Biochemist: The target is the C-terminal domain of housefly (Musca domestica) glutathione S-transferase 3: CPKKRALINQRLYFDMGTLWKSYADYTYPQFRENKPADPELFKKFESALEFLNIFLSQSKYAAGQTMTLADLAILASVSTFDVVQMDLSKYEHILRWYNMLKDTAPGAAENWAGCLEMKKYF

The starting design is a 93-residue minibinder: SNKDDVEKLKKKVKKRIKKLKKAVKKGKKKKGPSDFYEEVIEYSEEIIKLAEKGIKKADKAKTESDQTKSISTLPFFFKILRLLAAVLKLLNQ

Backbone model:
Amino acid sequence: CPKKRALINQRLYFDMGTLWKSYADYTYPQFRENKPADPELFKKFESALEFLNIFLSQSKYAAGQTMTLADLAILASVSTFDVVQMDLSKYEHILRWYNMLKDTAPGAAENWAGCLEMKKYF
Amino acid sequence: SNKDDVEKLKKKVKKRIKKLKKAVKKGKKKKGPSDFYEEVIEYSEEIIKLAEKGIKKADKAKTESDQTKSISTLPFFFKILRLLAAVLKLLNQ
């Protein structure tokens, strides 16, 4: 379906270009280069989380009412935020969606193992 | 070191690309069980291309003296490893 495919594509680009990018831009200078936290980069990361929370307020899954590859890609990002202990408490729709998928999505165990492995690099 | 970490992750990505290429080739030999399966096959091709571009960037950074370019590929490799794992899980169901 062209409309569903377009939405899935939009969510994948959002994940890579906005959600993950803003997280990486904020965290990697701190973790790998010993630089201080940059509050402007944190604001960009918060803006990405706000967009995700809005998307998930509008549908059960990231790209509609059924699970798609968009959910699996975004789960990899959000589980990273979880393992590094980012405060997600103000994003109720992200939390609802994450708790629904974190243990049941295809590849969930492998994804969490990847998060723990990533943490060892920091 | 950052160079060592990038090389370790790059090797893992290459291994998963090889597995995913085999799964995609097998999945293209006959019509899949659903439209979603066929969509995942197509997205797998894009993920493979993205991962291969990242490997080329890491290889270029290794041959240059600028170590900051090598570290910039690190978050990409962590992300792409999980995407490859997820797609492999879907295609092997």
């Amino acid at each position: 379906c062209p409309k569903k495919r377009a939405l899935i594509n939009q969510r994948l680009y959002f994940d890579m270009g906005t959600l993950w990018k803003s997280y990486a831009d904020y965290t990697y200078p701190q973790f790998r280069e010993n630089k201080p936290a940059d509050p402007e980069l944190f604001k960009k990361f918060e803006s990405a989380l706000e967009f995700l929370n809005i998307f998930l307020s509008q549908s059960k899954y990231a790209a509609g009412q059924t699970m798609t590859l968009a959910d699996l890609a975004i789960l990899a990002s959000v589980s990273t935020f979880d393992v590094v202990q980012m405060d997600l408490s103000k994003y109720e729709h992200i939390l609802r969606w994450y708790n629904m998928l974190k243990d049941t999505a295809p590849g969930a165990a492998e994804n969490w193992a990847g998060c723990l492995e990533m943490k060892k690099y920091f | 070191s950052n160079k060592d970490d990038v090389e370790k992750l790059k090797k893992k990505v290459k291994k998963r690309i090889k597995k995913l290429k085999k799964a995609v080739k097998k999945g293209k030999k006959k019509k899949g069980p659903s439209d979603f399966y066929e969509e995942v096959i197509e997205y797998s091709e894009e993920i493979i291309k993205l991962a291969e571009k990242g490997i080329k960037k890491a290889d270029k950074a290794k041959t240059e003296s600028d170590q900051t370019k090598s570290i910039s590929t690190l978050p990409f490799f962590f992300k792409i490893l999980r995407l490859l794992a997820a797609v492999l899980k879907l295609l092997n169901q």

How does it sit?

Structural biologist: Every structure and binding effect here is computed, not measured. The binder's third helix runs across target Met16, Trp20, Tyr28 and Ala73. Its first helix meets target Arg32, Glu117 and Tyr121, and its second lies against target Arg5, Leu12 and Leu69.

Biochemist: The first candidate has p.Asp5Trp and p.Phe78Tyr. Binder Asp5 pairs with target Arg32, and both it and Phe78 touch target Tyr121. What is the net effect?

Structural biologist: A predicted loss in binding. Trp5 keeps Tyr121 but cannot form the salt bridge, and Tyr78 loses target Phe122. Either could contribute.

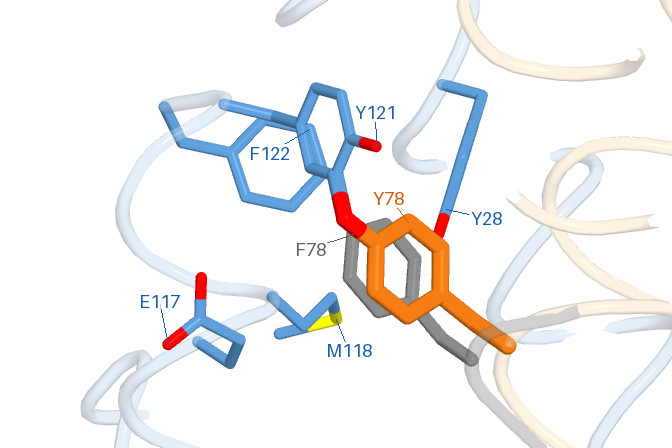
The site of p.Phe78Tyr near target Met118, Tyr121 and Phe122, with the old side chain gray, the new orange and target residues blue. Dashes in these pictures mark polar contacts in a single prediction; a bond that most other predictions lack is treated as absent in the text.

Biochemist: Would p.Pro75Val with p.Phe78Tyr be better or worse? Binder Pro75 rests on target Trp20, Ala24 and Tyr28, and Phe78 on target Met118, Tyr121 and Phe122.

Structural biologist: Far worse, as modelled. The binder shifts, losing the backbone hydrogen bond to Trp20 and salt bridges to target Arg32 and Glu117. Proline's compact ring may seat the helix better, though Tyr78 shares suspicion.

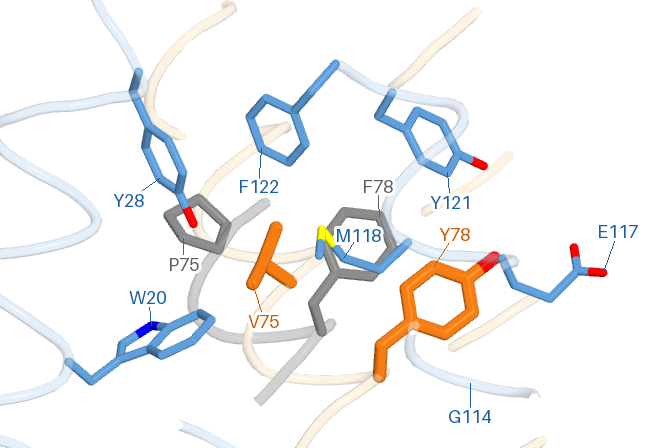
Mutations p.Pro75Val and p.Phe78Tyr beside target Trp20, Tyr28 and Met118.

Biochemist: Do p.Glu64Lys and p.Thr68Ala weaken binding? Neither third-helix position has a steady target contact.

Structural biologist: It is predicted to be stronger, in fact, making this the best design so far. Neither new residue engages the target, although binder Ile71 gains target Glu33. The contacts don't really explain the gain.

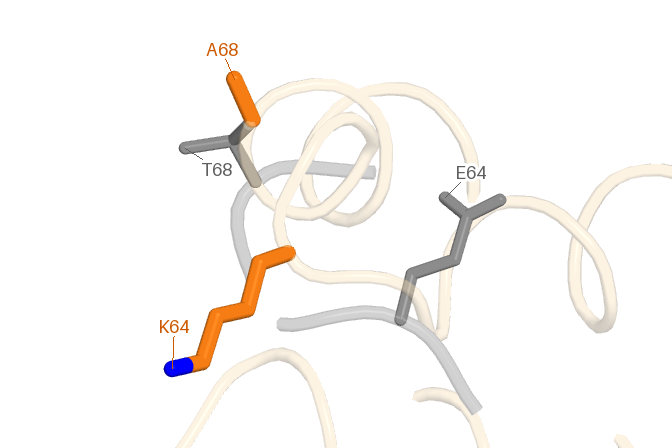
Mutations p.Glu64Lys and p.Thr68Ala, with no target residue close enough to draw.

Biochemist: Are p.Asn2Asp and p.Phe76Met worth adding? Binder Asn2 hydrogen-bonds to target Arg32, and Phe76 leans on target Met16.

Structural biologist: No, predicted binding declines. Asp2 makes a salt bridge with Arg32, but Met76 only grazes the surface and binder Lys12 loses target Glu117. Those losses may outweigh the new pair.

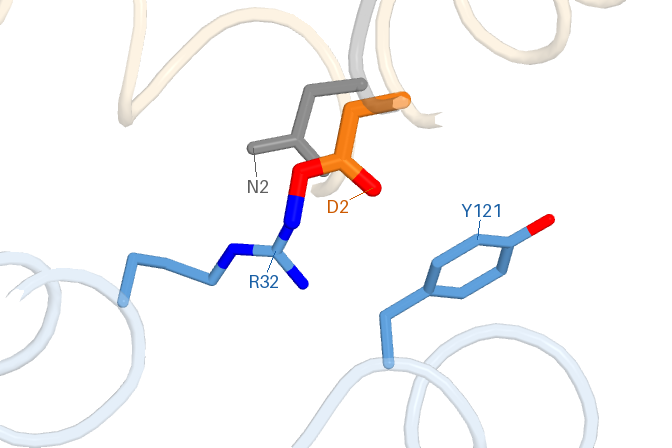
The site of p.Asn2Asp near target Arg32 and Tyr121, with the old binder overlaid on the new pose.

Biochemist: True or false: p.Asp5Glu with p.Glu42Phe costs binding. The original acids pair with target Arg32 and Arg5, respectively.

Structural biologist: True, and the predicted loss is large. Glu5 keeps its pair, while Phe42 merely rests against Arg5. Losing that salt bridge may matter, as may losing the bonds to target Glu117 and Trp20 elsewhere.

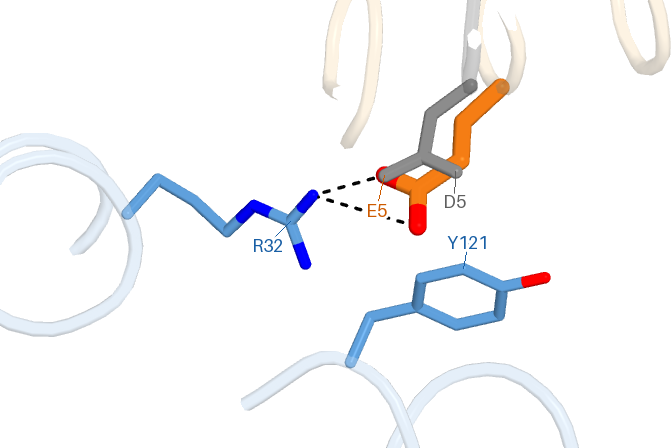
Mutation p.Asp5Glu beside target Arg32 and Tyr121.

Biochemist: What is the net effect of p.Glu39Ile and p.Lys89Arg? Binder Glu39 hydrogen-bonds to target Leu69's backbone, while Lys89 touches target Gly107 and pairs with Glu110.

Structural biologist: A computed loss. Ile39 only brushes target Ile8 and Leu69, and Arg89 keeps the salt bridge without the packing. Both seem to fit more loosely.

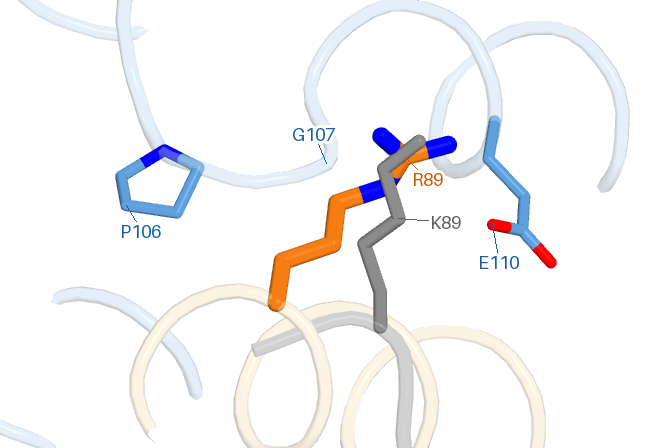
Mutation p.Lys89Arg near target Pro106, Gly107 and Glu110.

Biochemist: Would p.Glu42His with p.Lys79Arg help or hurt? Binder Glu42 pairs with target Arg5. Lys79 pairs with target Asp15, hydrogen-bonds to Ser77 and Ala73's backbone, and lies against Met16 and Trp20.

Structural biologist: They are expected to hurt. Arg79 preserves those contacts, while His42 holds nothing steadily. That points toward the lost Arg5 bridge, without clearing the bulkier arginine.

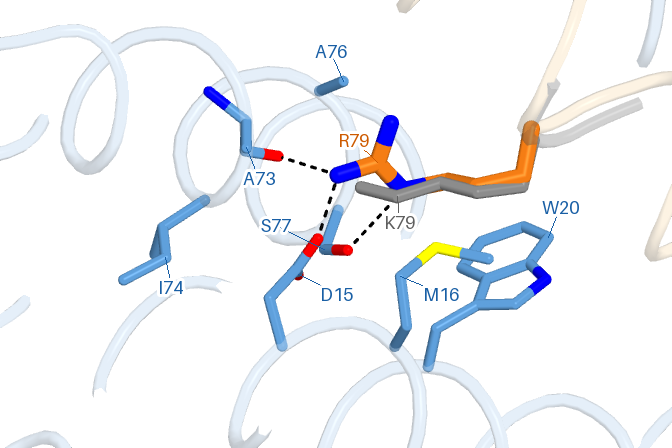
Mutation p.Lys79Arg among target Asp15, Trp20, Ala73 and Ser77.

Biochemist: Do p.Ala23Glu and p.Lys79Gln make a weaker binder? Ala23, on the first helix, has no steady target contact; Lys79 has the network just described.

Structural biologist: Yes, much weaker in the prediction. Glu23 stays uninvolved. Gln79 hydrogen-bonds to target Asp15 and Ser77 but loses the salt bridge and the Ala73 bond, suggesting this site prefers a positive charge.

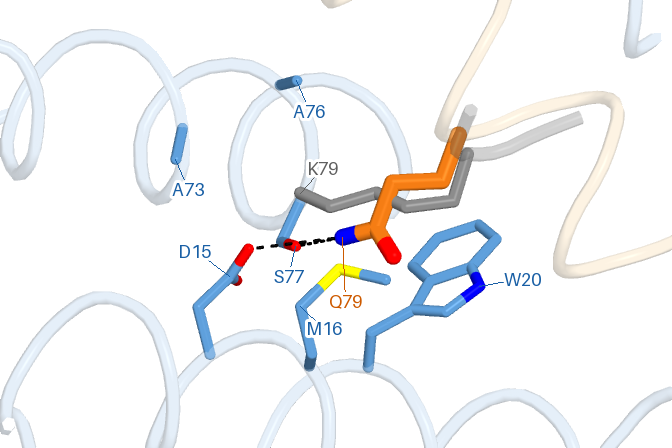
Mutation p.Lys79Gln near target Asp15, Ala73 and Ser77.

Biochemist: Are p.Glu39Asp and p.Arg82Pro worth keeping? Binder Glu39 bonds to target Leu69, and Arg82 hydrogen-bonds to target Ala76, Ser79, Thr80 and Asn111.

Structural biologist: Not especially; predicted binding barely changes, so neither is kept. Both new residues lack steady contacts, and proline usually strains a helix. The contacts don't explain this tolerance.

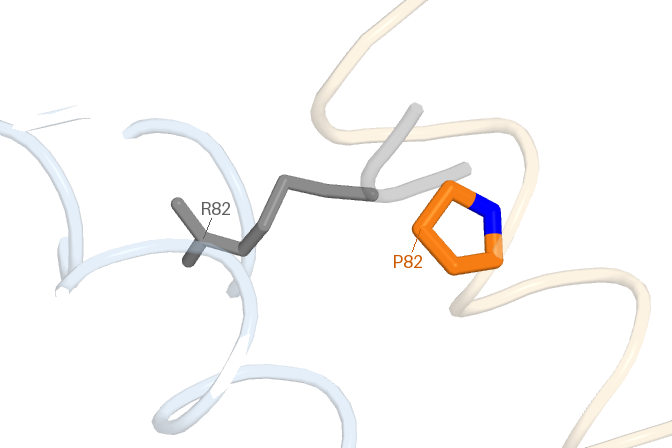
Mutation p.Arg82Pro, with the old binder overlaid on the new pose and no target residue close enough to draw.

Biochemist: True or false: p.Pro75Ala with p.Lys79Tyr costs binding. Both original residues touch target Trp20, and Lys79 pairs with target Asp15.

Structural biologist: True, as modelled. The binder moves, Ala75 makes only glancing contact, and Tyr79 leaves Asp15 for target Thr80, Gly114 and Cys115. Packing there apparently cannot replace the original anchors.

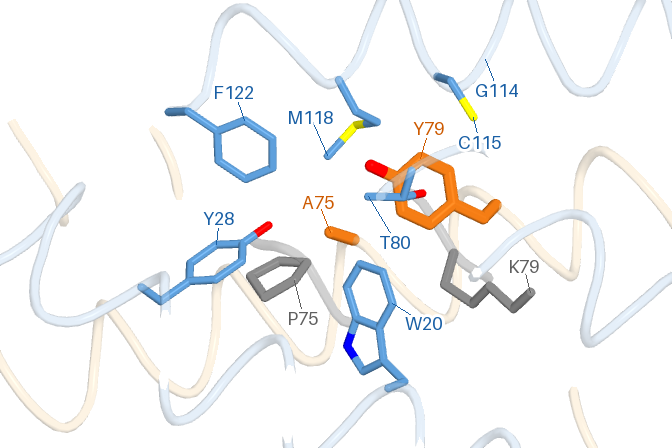
Mutations p.Pro75Ala and p.Lys79Tyr near target Trp20, Thr80 and Cys115, with the old binder overlaid on the new pose.

Biochemist: What do p.Asp5Thr and p.Phe36Asn do overall? Binder Asp5 pairs with target Arg32, and Phe36 covers target loop residues Met67 and Thr68.

Structural biologist: They give a predicted loss. Thr5 touches only target Tyr121, and the smaller, polar Asn36 disengages. Both the missing charge and the missing ring could contribute.

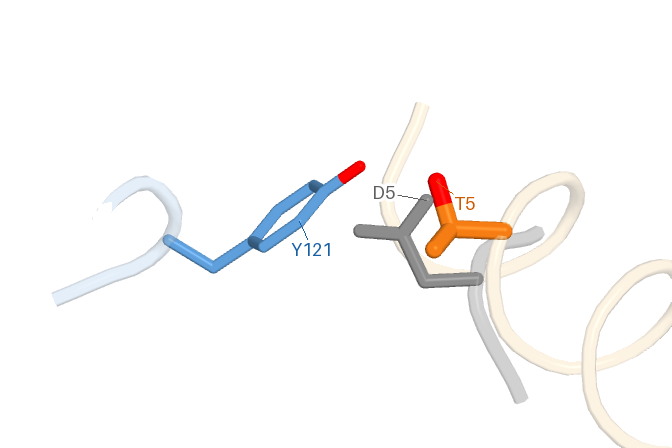
The site of p.Asp5Thr beside target Tyr121, with the old binder overlaid on the new pose.

Biochemist: Better or worse with p.Glu39Tyr and p.Leu74Met? Binder Glu39 bonds to target Leu69, and Leu74 nestles against target Tyr28 and Arg32.

Structural biologist: Far worse, by prediction. Tyr39 rests only on target Arg5, and Met74 gives up both partners, just skimming target Tyr121. Branched leucine may fit better, but the effects cannot be separated.

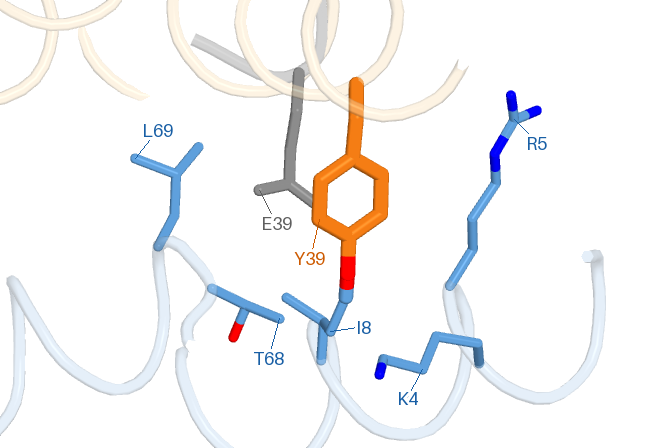
Mutation p.Glu39Tyr near target Arg5, Ile8 and Leu69.

Biochemist: Do p.Arg82Glu and p.Leu83Asn weaken it? Binder Arg82 has its hydrogen bonds around target Thr80, and Leu83 touches target Ala73.

Structural biologist: Yes, the computed weakening is large. The binder shifts, Asn83 bonds to target Asn111, and Glu82 grazes target Glu110. Since the Pro82 candidate was tolerated, charge repulsion or losing the nonpolar leucine seems likelier than losing arginine's bonds alone.

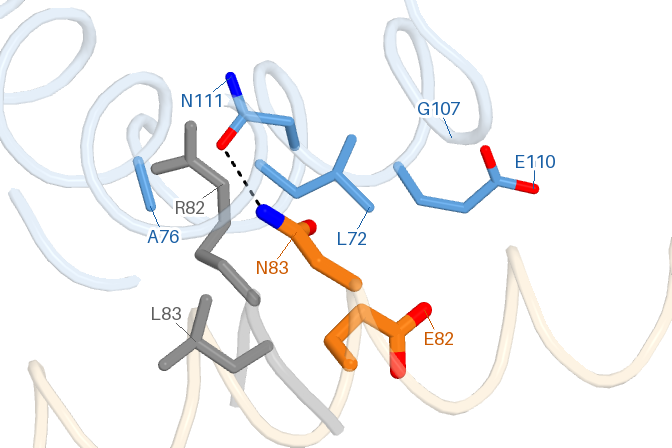
Mutations p.Arg82Glu and p.Leu83Asn near target Glu110 and Asn111, with the old binder overlaid on the new pose.

Biochemist: Are p.Glu39Phe and p.Ile47Leu worth adopting? On the second helix, Glu39 bonds to target Leu69 and Ile47 has no steady target contact.

Structural biologist: Yes, predicted binding improves, and both join the best design so far. Phe39 spreads across target Arg5, Ile8, Asn9, Leu12 and Leu69, while Leu47 stays uninvolved. The ring plausibly fills this largely nonpolar patch better than Ile39 or the hydroxyl-bearing Tyr39 did, though no candidate isolates it.

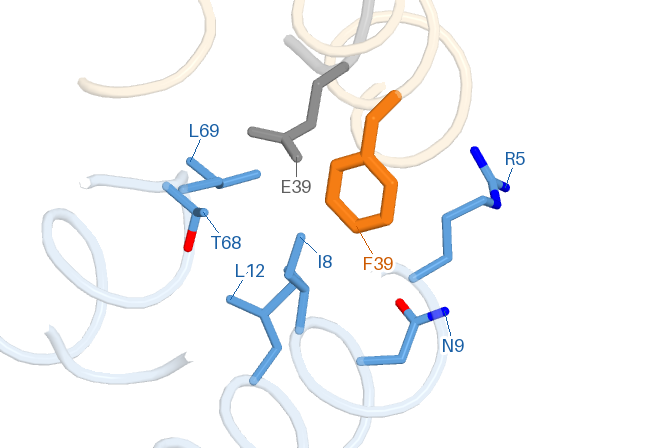
Mutation p.Glu39Phe among target Arg5, Ile8, Leu12 and Leu69.

Biochemist: True or false: p.Ser65Gly with p.Lys79Tyr costs binding. Binder Ser65 has no steady target contact, and Lys79 still links target Asp15, Ala73 and Ser77.

Structural biologist: True, heavily so in the model. Tyr79 hydrogen-bonds to Asp15 but has no charge to pair with it, and binder Arg82 loses target Ser79 and Asn111. Gly65, also out of contact, might loosen the helix.

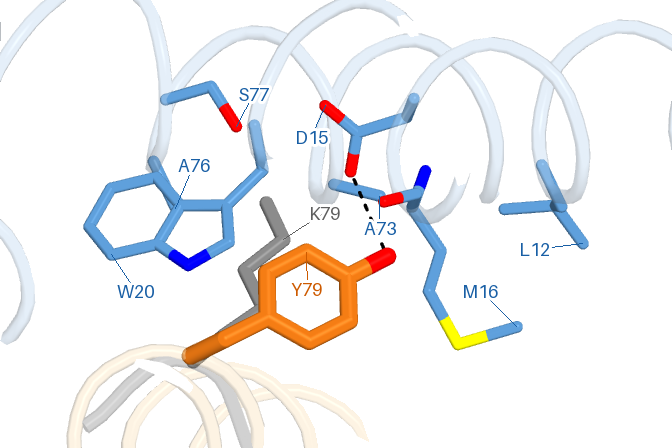
Mutation p.Lys79Tyr near target Asp15, Met16 and Trp20.

Biochemist: What is the net effect of p.Pro75Ala and p.Lys79Tyr now that Phe39 and Leu47 are present? The originals still flank target Trp20.

Structural biologist: A predicted loss again. The binder shifts, Ala75 scarcely engages, and Tyr79 abandons target Asp15. The altered second helix apparently cannot compensate.

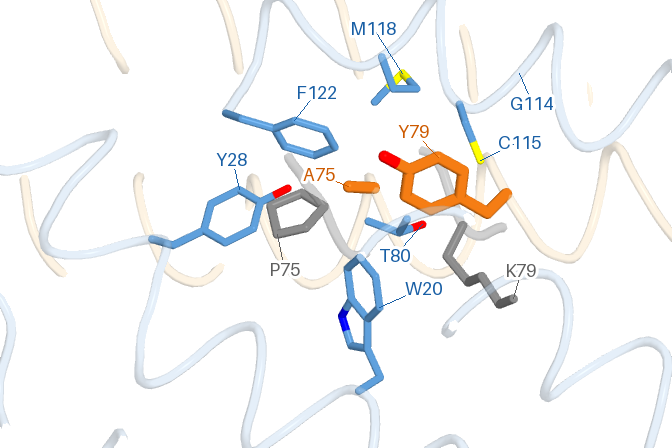
Mutations p.Pro75Ala and p.Lys79Tyr near target Trp20, Gly114 and Met118, with the old binder overlaid on the new pose.

Biochemist: Would p.Lys12Ile with p.Lys79Tyr be better or worse? These lysines pair with target Glu117 and Asp15, respectively.

Structural biologist: Worse, as computed. Ile12 has no steady contact, and Tyr79 offers Asp15 a hydrogen bond in place of a salt bridge. Losing both charge pairs is a plausible cause.

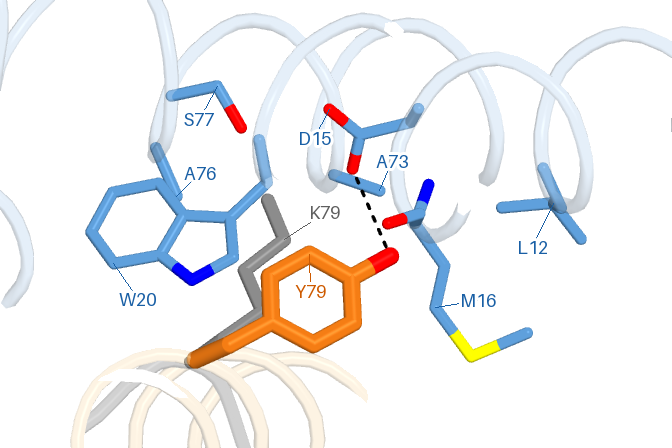
Mutation p.Lys79Tyr beside target Asp15, Trp20 and Ser77.

Biochemist: Which design is best overall?

Structural biologist: The one carrying p.Glu39Phe, p.Ile47Leu, p.Glu64Lys and p.Thr68Ala: SNKDDVEKLKKKVKKRIKKLKKAVKKGKKKKGPSDFYEFVIEYSEELIKLAEKGIKKADKAKTKSDQAKSISTLPFFFKILRLLAAVLKLLNQ

It is predicted to bind far better than the start, with a confidently modelled interface.

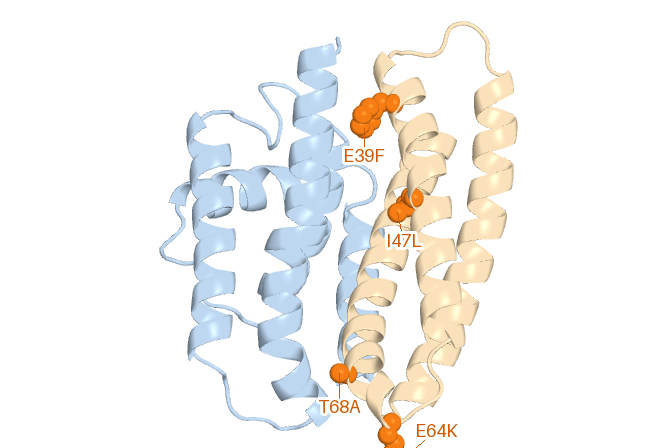
The final complex, with the target pale blue, the binder pale orange and the mutated side chains as orange spheres.

Biochemist: So what does this target want?

Structural biologist: Mutations came in pairs, so individual preferences are inferences. On the binder's third helix, the predictions favor positively charged Lys79 facing target Asp15, with compact Pro75 and nonpolar Leu74, Phe78 and Leu83 against the target's aromatic and nonpolar surface. On the second, they favor Phe39 over target Ile8, Leu12 and Leu69, and Phe36 on the adjoining loop. Around the edge, they favor complementary charges: binder Asp5, Lys12, Glu42 and Lys89 opposite target Arg32, Glu117, Arg5 and Glu110.

They argue against neutral residues at binder position 79, replacing Pro75, removing the edge salt bridges, and pairing an acid at 82 with a polar residue at 83. Binder Arg82 looks well connected yet appears replaceable, so a rich network alone does not make a residue essential.